# Reading the interface of a minibinder with a gamma carbonic anhydrase family protein

The target was a gamma carbonic anhydrase family protein from Thermus scotoductus.

Target sequence: GEGASIWFAAVVRGDLERVVIGPGSNVQDGAVLHADPGFPCLLGAGVTVGHRAVVHGAVVPPGMEIPEGALALGVPARVKGPAEPPGNAPRYRALAERYRKGLLAMDLPRRYRLTLRGQDALNPFSELHLHLKRTRKEALEALRRASQGFPLALEEALPLVEEGFLAPE

Starting minibinder sequence: MSEVDVETDNGVLEIRFRAPGMTAVIEQQGDLITLRFFSADESATLVISEEELAKPRRYRVVLEPS

A model of the two together, with the target as the first chain:
Amino acid sequence: GEGASIWFAAVVRGDLERVVIGPGSNVQDGAVLHADPGFPCLLGAGVTVGHRAVVHGAVVPPGMEIPEGALALGVPARVKGPAEPPGNAPRYRALAERYRKGLLAMDLPRRYRLTLRGQDALNPFSELHLHLKRTRKEALEALRRASQGFPLALEEALPLVEEGFLAPE
Amino acid sequence: MSEVDVETDNGVLEIRFRAPGMTAVIEQQGDLITLRFFSADESATLVISEEELAKPRRYRVVLEPS
């Protein structure tokens, strides 16, 4: 990303998948960003991916620091396995902070697919729909836009992916 | 031939692989970002400056036998 120190990353993709690196992100030597079909690898602004770390089909929130040698999975990304940040983590965090001035890259809208649960949420006769209509009308509006092929901002989509209503496209 | 779409805008780098089994190696040297793409016996290289990364740009990269 803009003003970031990107030294090396290898990307292995399946069918019709994408990798996104937000501004100010620092992807260090030996780091690997893997995207699986249906699970793009998305890095927010100011993310640090440590030496030899692996990010696999994950959506990494802005500012997240993935330690050297760690495996990060999921939406939102979670570090799996031993997370022993060496003395390098503060250094890389400082670099990412300096370059975070790049705007809002992970705020750019992306397309998501509805899961079966997401489809049920849009069924006007389901209990799930009625519950969301009373308590989270904005979530229903987002699911409807996704069903129509409109992109969603990451901030809007993340909770819905986490709750199983959406999957990355 | 394998293809890769690359888009930039406002510091975002997006790489969309149009075929299975593709790999990209990304390296920065100074203000230049080199993207090396590989698929089977094909490859291609795209070099982007930090200035270009800041602007809305779209690249269609077609891999060639190497």

All structures here were computer models, and the effects on binding were predicted from them rather than measured.

## The binder's second and third strands

Trial 1 introduced G11P, I15T and E27F into the starting design, which served as the template, and computed binding fell sharply. Binder I15, on the second strand, had made a backbone hydrogen bond with target V19. Binder G11, in a loop, had only grazed target I21 to P23, as third-strand E27 had grazed target W7. The variant could not be placed reliably. Proline may have strained the loop, or threonine may have been too polar at 15, but the causes could not be separated.

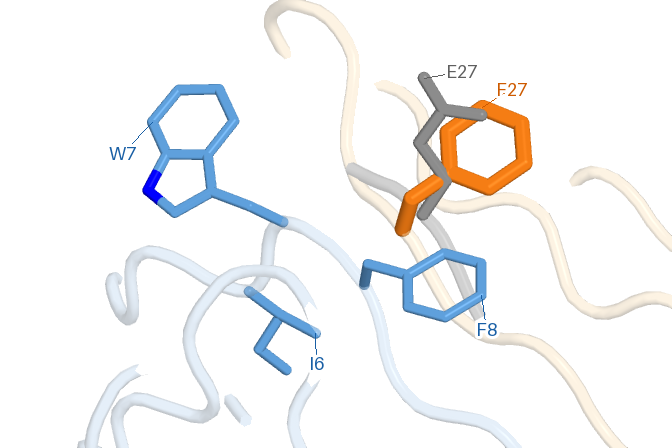
E27F overlaid on the template's pose, with the old side chain in gray, the new one in orange, and target I6, W7 and F8 in blue. Throughout, dashed lines are the polar contacts of just the one model drawn; the text counts only contacts that most of the models share.

Trial 2 paired V12T with E14T, for a large predicted loss. On the second strand, binder E14 had rested against target R18 and V20, and binder V12 had brushed target V20, I21 and P23. No dependable binding mode emerged. Threonine generally suits a strand, but it lacks the reach and charge that plausibly made glutamate a good neighbor for arginine.

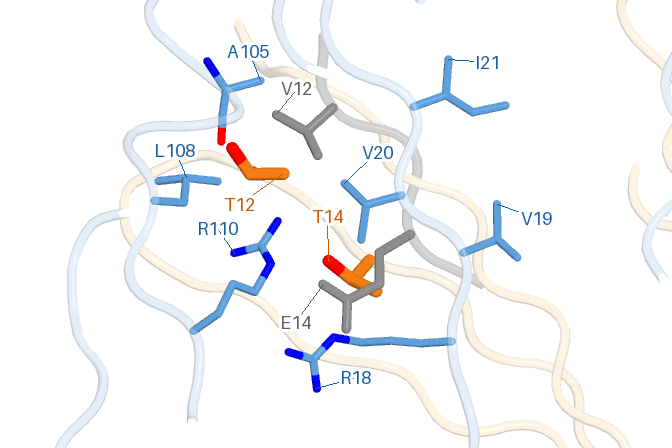
V12T and E14T overlaid on the template's pose, beside target R18, V19, V20 and I21.

In trial 3, A24I and E50A were expected to hurt badly. Binder A24, on the third strand, had lightly touched target A10 and V11, whereas E50, in the helix, had no consistent target partner. The variant's placement was uncertain. Isoleucine may have been too bulky at 24, although an effect of E50A on the binder's own fold was also possible.

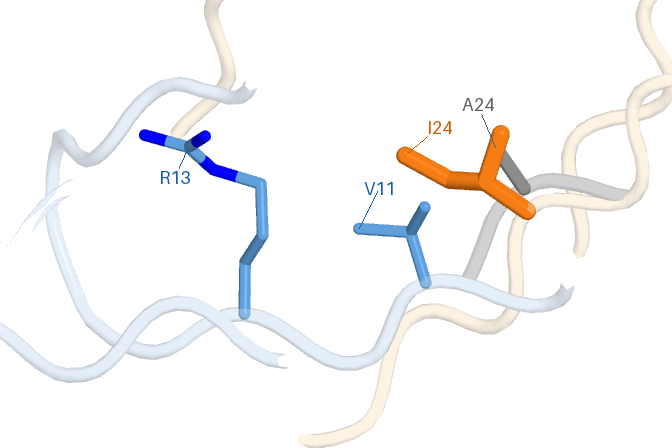
A24I overlaid on the template's pose, near target V11 and R13.

Trial 4 combined I15Y and Q28L and gave a predicted loss. Binder I15 had paired with target V19, while third-strand Q28 had lain against target I6 and hydrogen-bonded to its backbone. Leucine has no side-chain amide to offer such a bond, and tyrosine needs more room than isoleucine. Either could have mattered, but there was no trustworthy model of the complex to tell. The starting design remained the template.

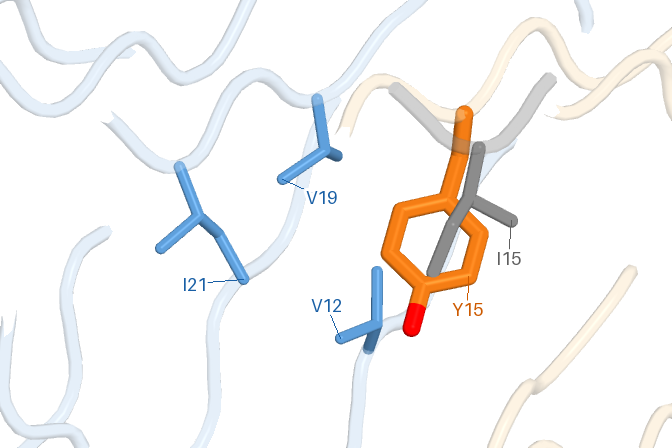
I15Y with target V12, V19 and I21.

## The loop between the strands and its surroundings

With G21E and M22L in trial 5, computed binding went up. Binder G21, in the loop, had made no lasting contact, and M22, at the start of the third strand, had only skimmed target V12 and R13. Afterwards, E21 and L22 both formed backbone hydrogen bonds with target G14, and the backbone of E21 also bonded to target D15. Binder E14 lost its packing against target R18.

Because the new bonds used the binder's main chain, I suspect the benefit lay in the shape of the turn, perhaps steadied by replacing a flexible glycine. Neither mutation was tested alone, and both entered the template.

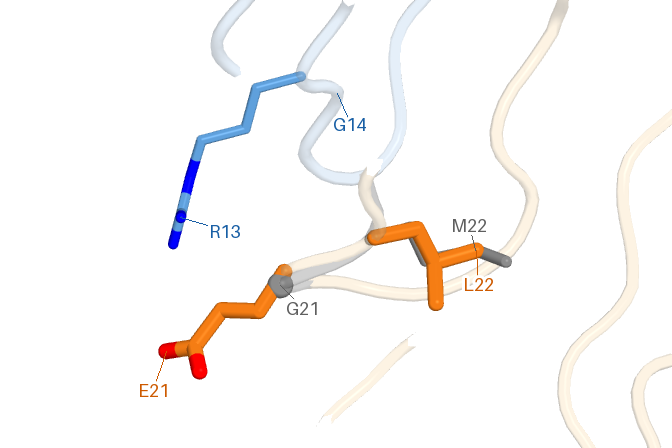
G21E and M22L near target R13 and G14, with the old binder overlaid on the new pose.

Trial 6 made L22N and R36Y, and the result was a large predicted loss. Binder L22 had bonded to the backbone of target G14, and fourth-strand R36 had sat close to target R110. Removing that like-charge pairing might have been favorable, yet the variant found no convincing position. Asparagine, which is polar and a poor strand former, may have supported the backbone at 22 less well than leucine.

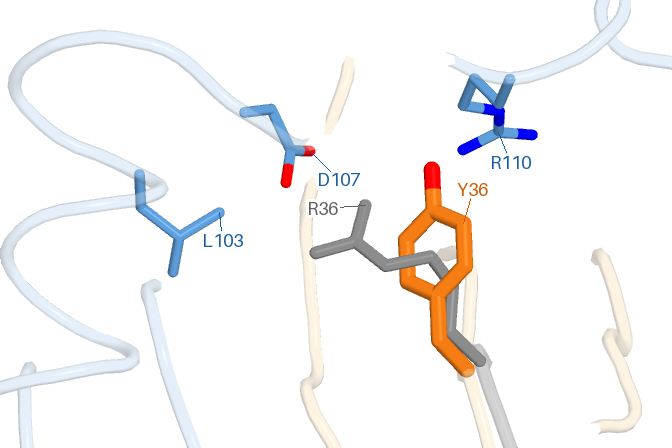
R36Y overlaid on the template's pose, near target L103, D107 and R110.

G11N and I15A, in trial 7, sent computed binding far down. The contacts did not explain this: binder A15 kept the backbone bond to target V19, binder N11 settled against target P23, and binder E14 gained a salt bridge with target R18. Trimming isoleucine may have removed hydrophobic support for the strand, or the loop may have needed its glycine.

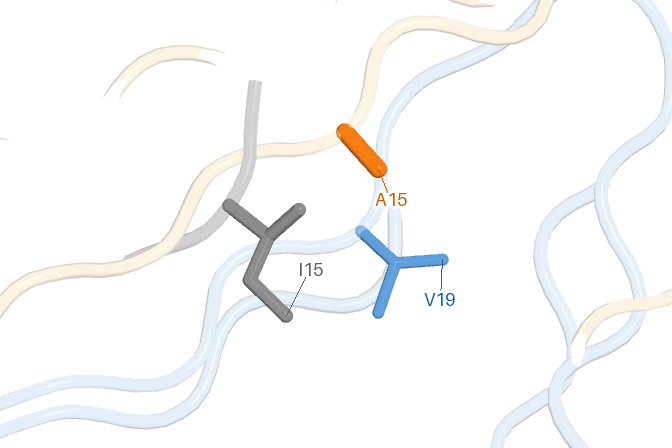
I15A beside target V19.

Trial 8 tested Q29M with L53E, a pair expected to hurt considerably. Binder Q29, on the third strand, had made only glancing contact with target R110 and L154, and helical L53 had no regular contact. Even so, the variant could not be docked with confidence. So little contact hardly accounted for the loss, and one possibility is that a charge at 53 disturbed the helix's packing within the binder.

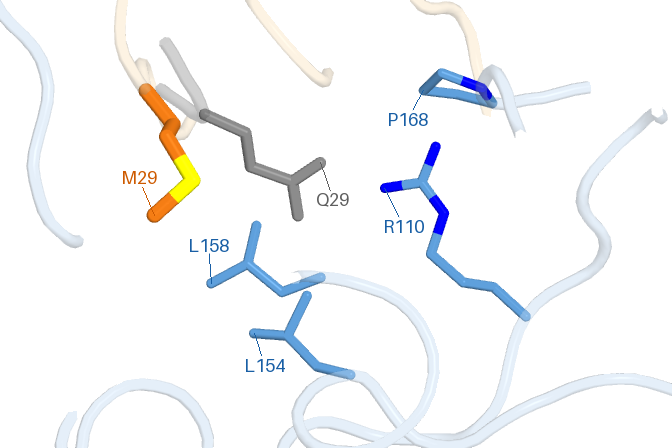
Q29M overlaid on the template's pose, near target R110, L154, L158 and P168.

Trial 9 brought P20R and E27T, and with them a predicted gain. Binder P20 had leaned on target L16, and arginine extended that loop contact to target D15. Binder E27 had scarcely reached target F8, whereas threonine nestled against target F8, A9 and L103. Binder T23 also gained a hydrogen bond to target R13, and binder Q29 came to rest on target W7.

Both changes made chemical sense, putting a positive charge beside an aspartate and a compact, uncharged side chain on a nonpolar patch. Their separate shares were unknown, and both were carried into the template.

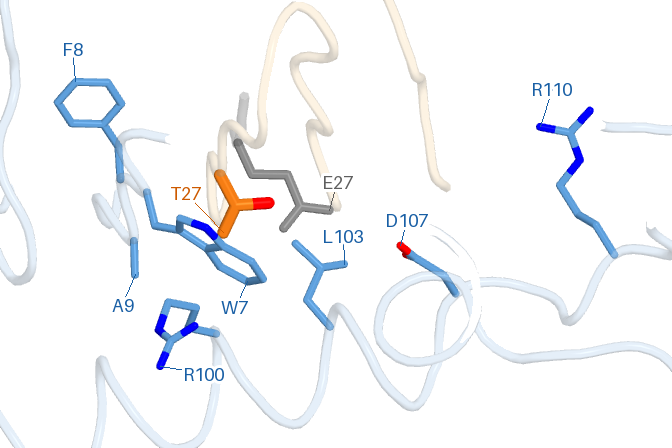
E27T among target residues including W7, F8, A9 and L103.

## The third strand's far end and the fourth strand

In trial 10, Q29A and F38Y left computed binding about the same. Alanine gave up the contact between binder Q29 and target W7, while tyrosine on the fourth strand reached target Y99, which F38 had not engaged. The two effects may have cancelled, or both may have been minor. The template was kept.

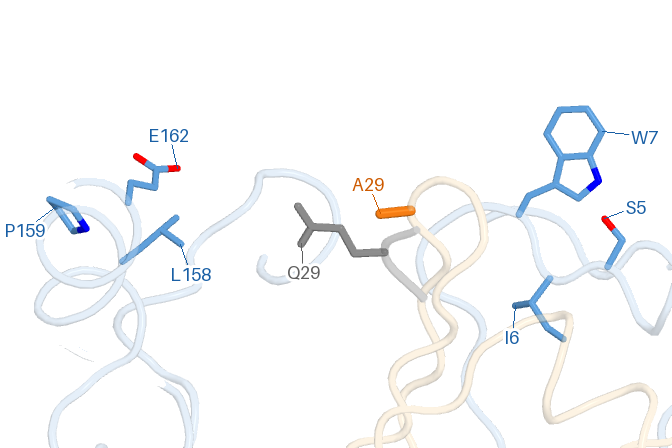
Q29A with nearby target residues including S5, I6 and W7.

Trial 11 paired F38Y with D41R and produced no appreciable predicted change. Neither binder position 38 nor loop position 41 held a steady contact before or after. The tyrosine's contact with target Y99 did not recur, suggesting that it had been incidental. Neither mutation was adopted.

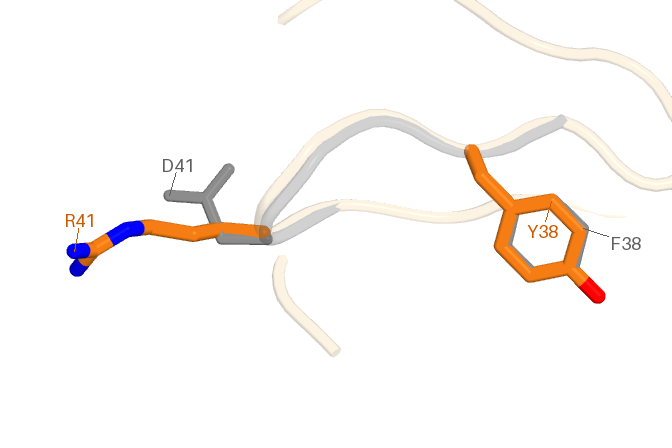
F38Y and D41R, with the old binder overlaid on the new pose and no target residue close enough to draw.

Trial 12 introduced L22V and Q28P, and computed binding dropped steeply. In the template, binder L22 had bonded to target G14 and binder Q28 had lain against target F8. Neither replacement held a contact. The binder shifted, also separating its V12 from target P23 and its Q29 from target W7. Proline lacks a backbone amide hydrogen and often disrupts strands, which made it a natural suspect, though valine could also have unsettled the strand's other end.

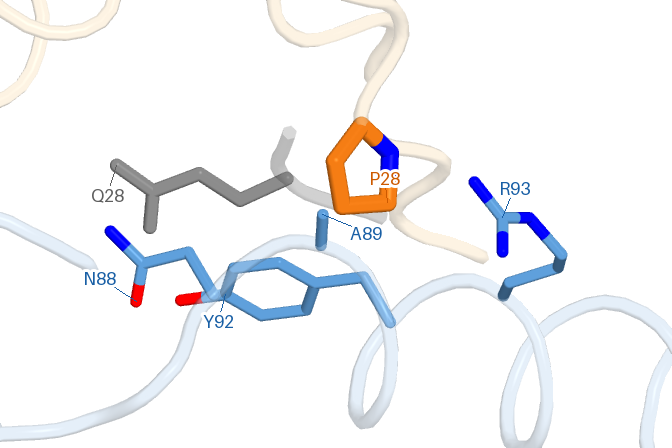
Q28P near target N88, A89, Y92 and R93, with the old binder overlaid on the new pose.

## Across the binder's hairpin

F17W and Q28A, in trial 13, gave a large predicted loss. Tryptophan preserved binder F17's packing against target V12, R13 and G14, along with its backbone bond to target E17. Binder A28 met target W7 in place of F8. The binder moved, however: its A24 gained contact with target V12, but its L22, V12 and Q29 lost their respective contacts with target G14, P23 and W7. The larger ring may have displaced the hairpin, or the shorter side chain at 28 may have let it slide.

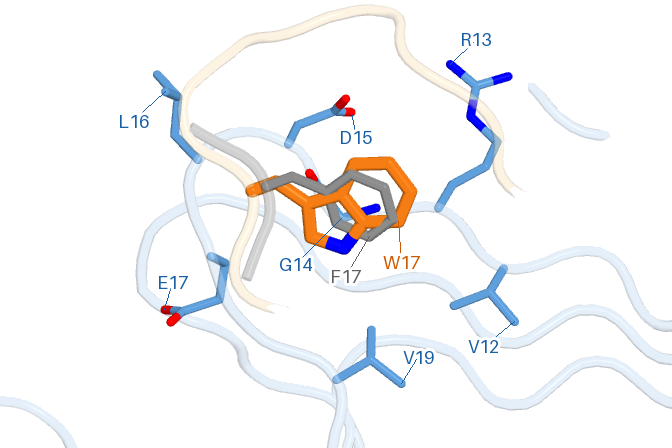
F17W beside target V12 through E17 and V19, with the old binder overlaid on the new pose.

Trial 14 combined E21N and Q29W, which were expected neither to help nor to hurt. Asparagine retained binder E21's backbone bond to target D15, consistent with an interaction that did not need glutamate's charge. Binder W29 left target W7 and only brushed target S5. As in trial 10, the contact with W7 appeared dispensable. The template stayed unchanged.

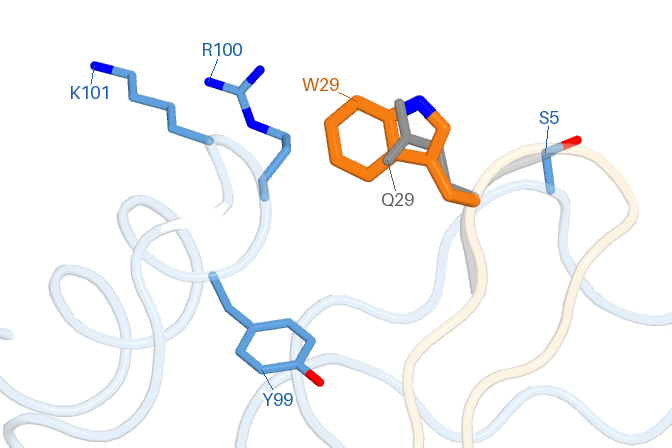
Q29W near target S5, Y99, R100 and K101, with the old binder overlaid on the new pose.

Trial 15 made I15A, R20Q and Q29D, and computed binding went down markedly. Binder A15 again kept its backbone bond to target V19. Binder Q20 held target L16 but lost D15, and binder D29 let go of target W7. Along the second strand, binder V12, L13 and F17 lost packing against target P23, I21 and R13, respectively. That loosening fitted the idea that I15 supported the strand, although removing the positive charge beside target D15 could also have contributed.

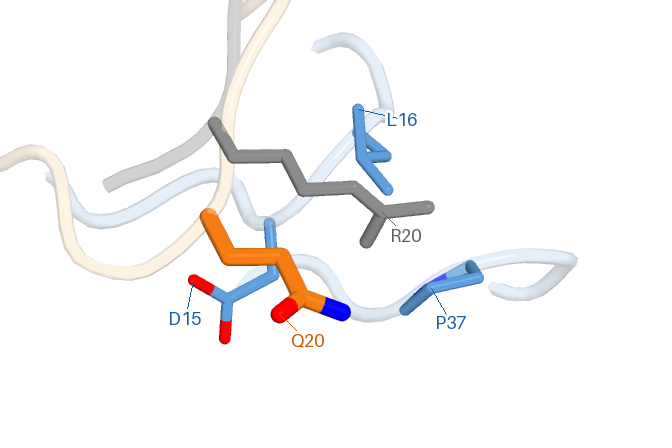
R20Q with target D15, L16 and P37.

In trial 16, A19S, A24V and T45S produced a predicted gain. Binder S19, in the loop, kept the backbone bond to target L16, and binder V24 kept the one to target V12. Position 45, on the binder's fifth strand, still had no steady partner. Binder E21 regained a backbone bond to target G14, despite lying near the like charge of target D15, and binder Q29 lost target W7.

Valine favors strands more than alanine does and is smaller than the isoleucine of trial 3, so it may have firmed up the hairpin without crowding it. That remained an inference, since the templates and accompanying mutations differed. All three mutations were retained.

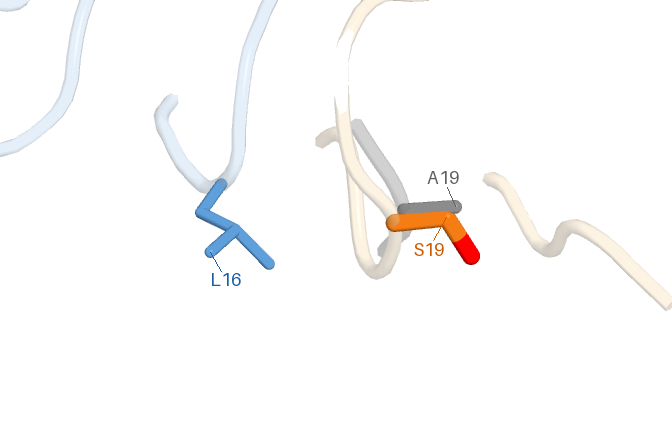
A19S beside target L16.

## The whole interface

The best design came from trial 16 and carried A19S, P20R, G21E, M22L, A24V, E27T and T45S. It showed a large predicted gain over the start, with a confidently modelled interface.

Final sequence: MSEVDVETDNGVLEIRFRSRELTVVITQQGDLITLRFFSADESASLVISEEELAKPRRYRVVLEPS

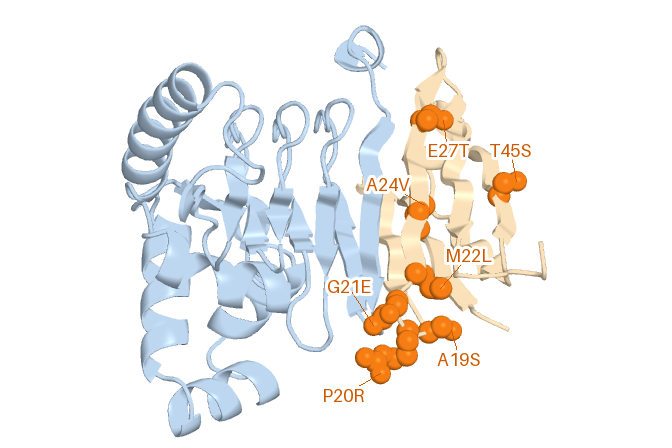
The final complex, with the target in pale blue, the binder in pale orange and the side chains that differ from the start as orange spheres.

The predictions favored a hairpin that paired its backbone with the target along both strands and the connecting loop. Binder L13, I15 and F17 bonded to target I21, V19 and E17, respectively. Around the turn, binder S19 bonded to target L16, and binder E21 and L22 to target G14. Binder V24 and I26 continued the pairing with target V12 and A10.

The favored side chains were largely hydrophobic: binder V12 on target P23, L13 on target I21, and F17 and I26 on target V12, with isoleucine at 15, leucine at 22 and valine at 24. The predictions also favored arginine at 20, which formed a salt bridge with target D15 in the final model, and a small, uncharged threonine at 27 against target A9. Binder position 21 accepted glutamate or asparagine, and 29, 38 and 41 tolerated some changes.

Because mutations always came in groups, the warnings apply to combinations. Computed binding fell in variants that replaced binder G11, I15 or Q28, put threonines at 12 and 14, enlarged F17, placed asparagine or valine at 22, put bulkier residues at 24 or 27, or charged L53. Overall, the predictions favored keeping the strands' hydrophobic side chains while fitting the turn closely around target G14 to L16.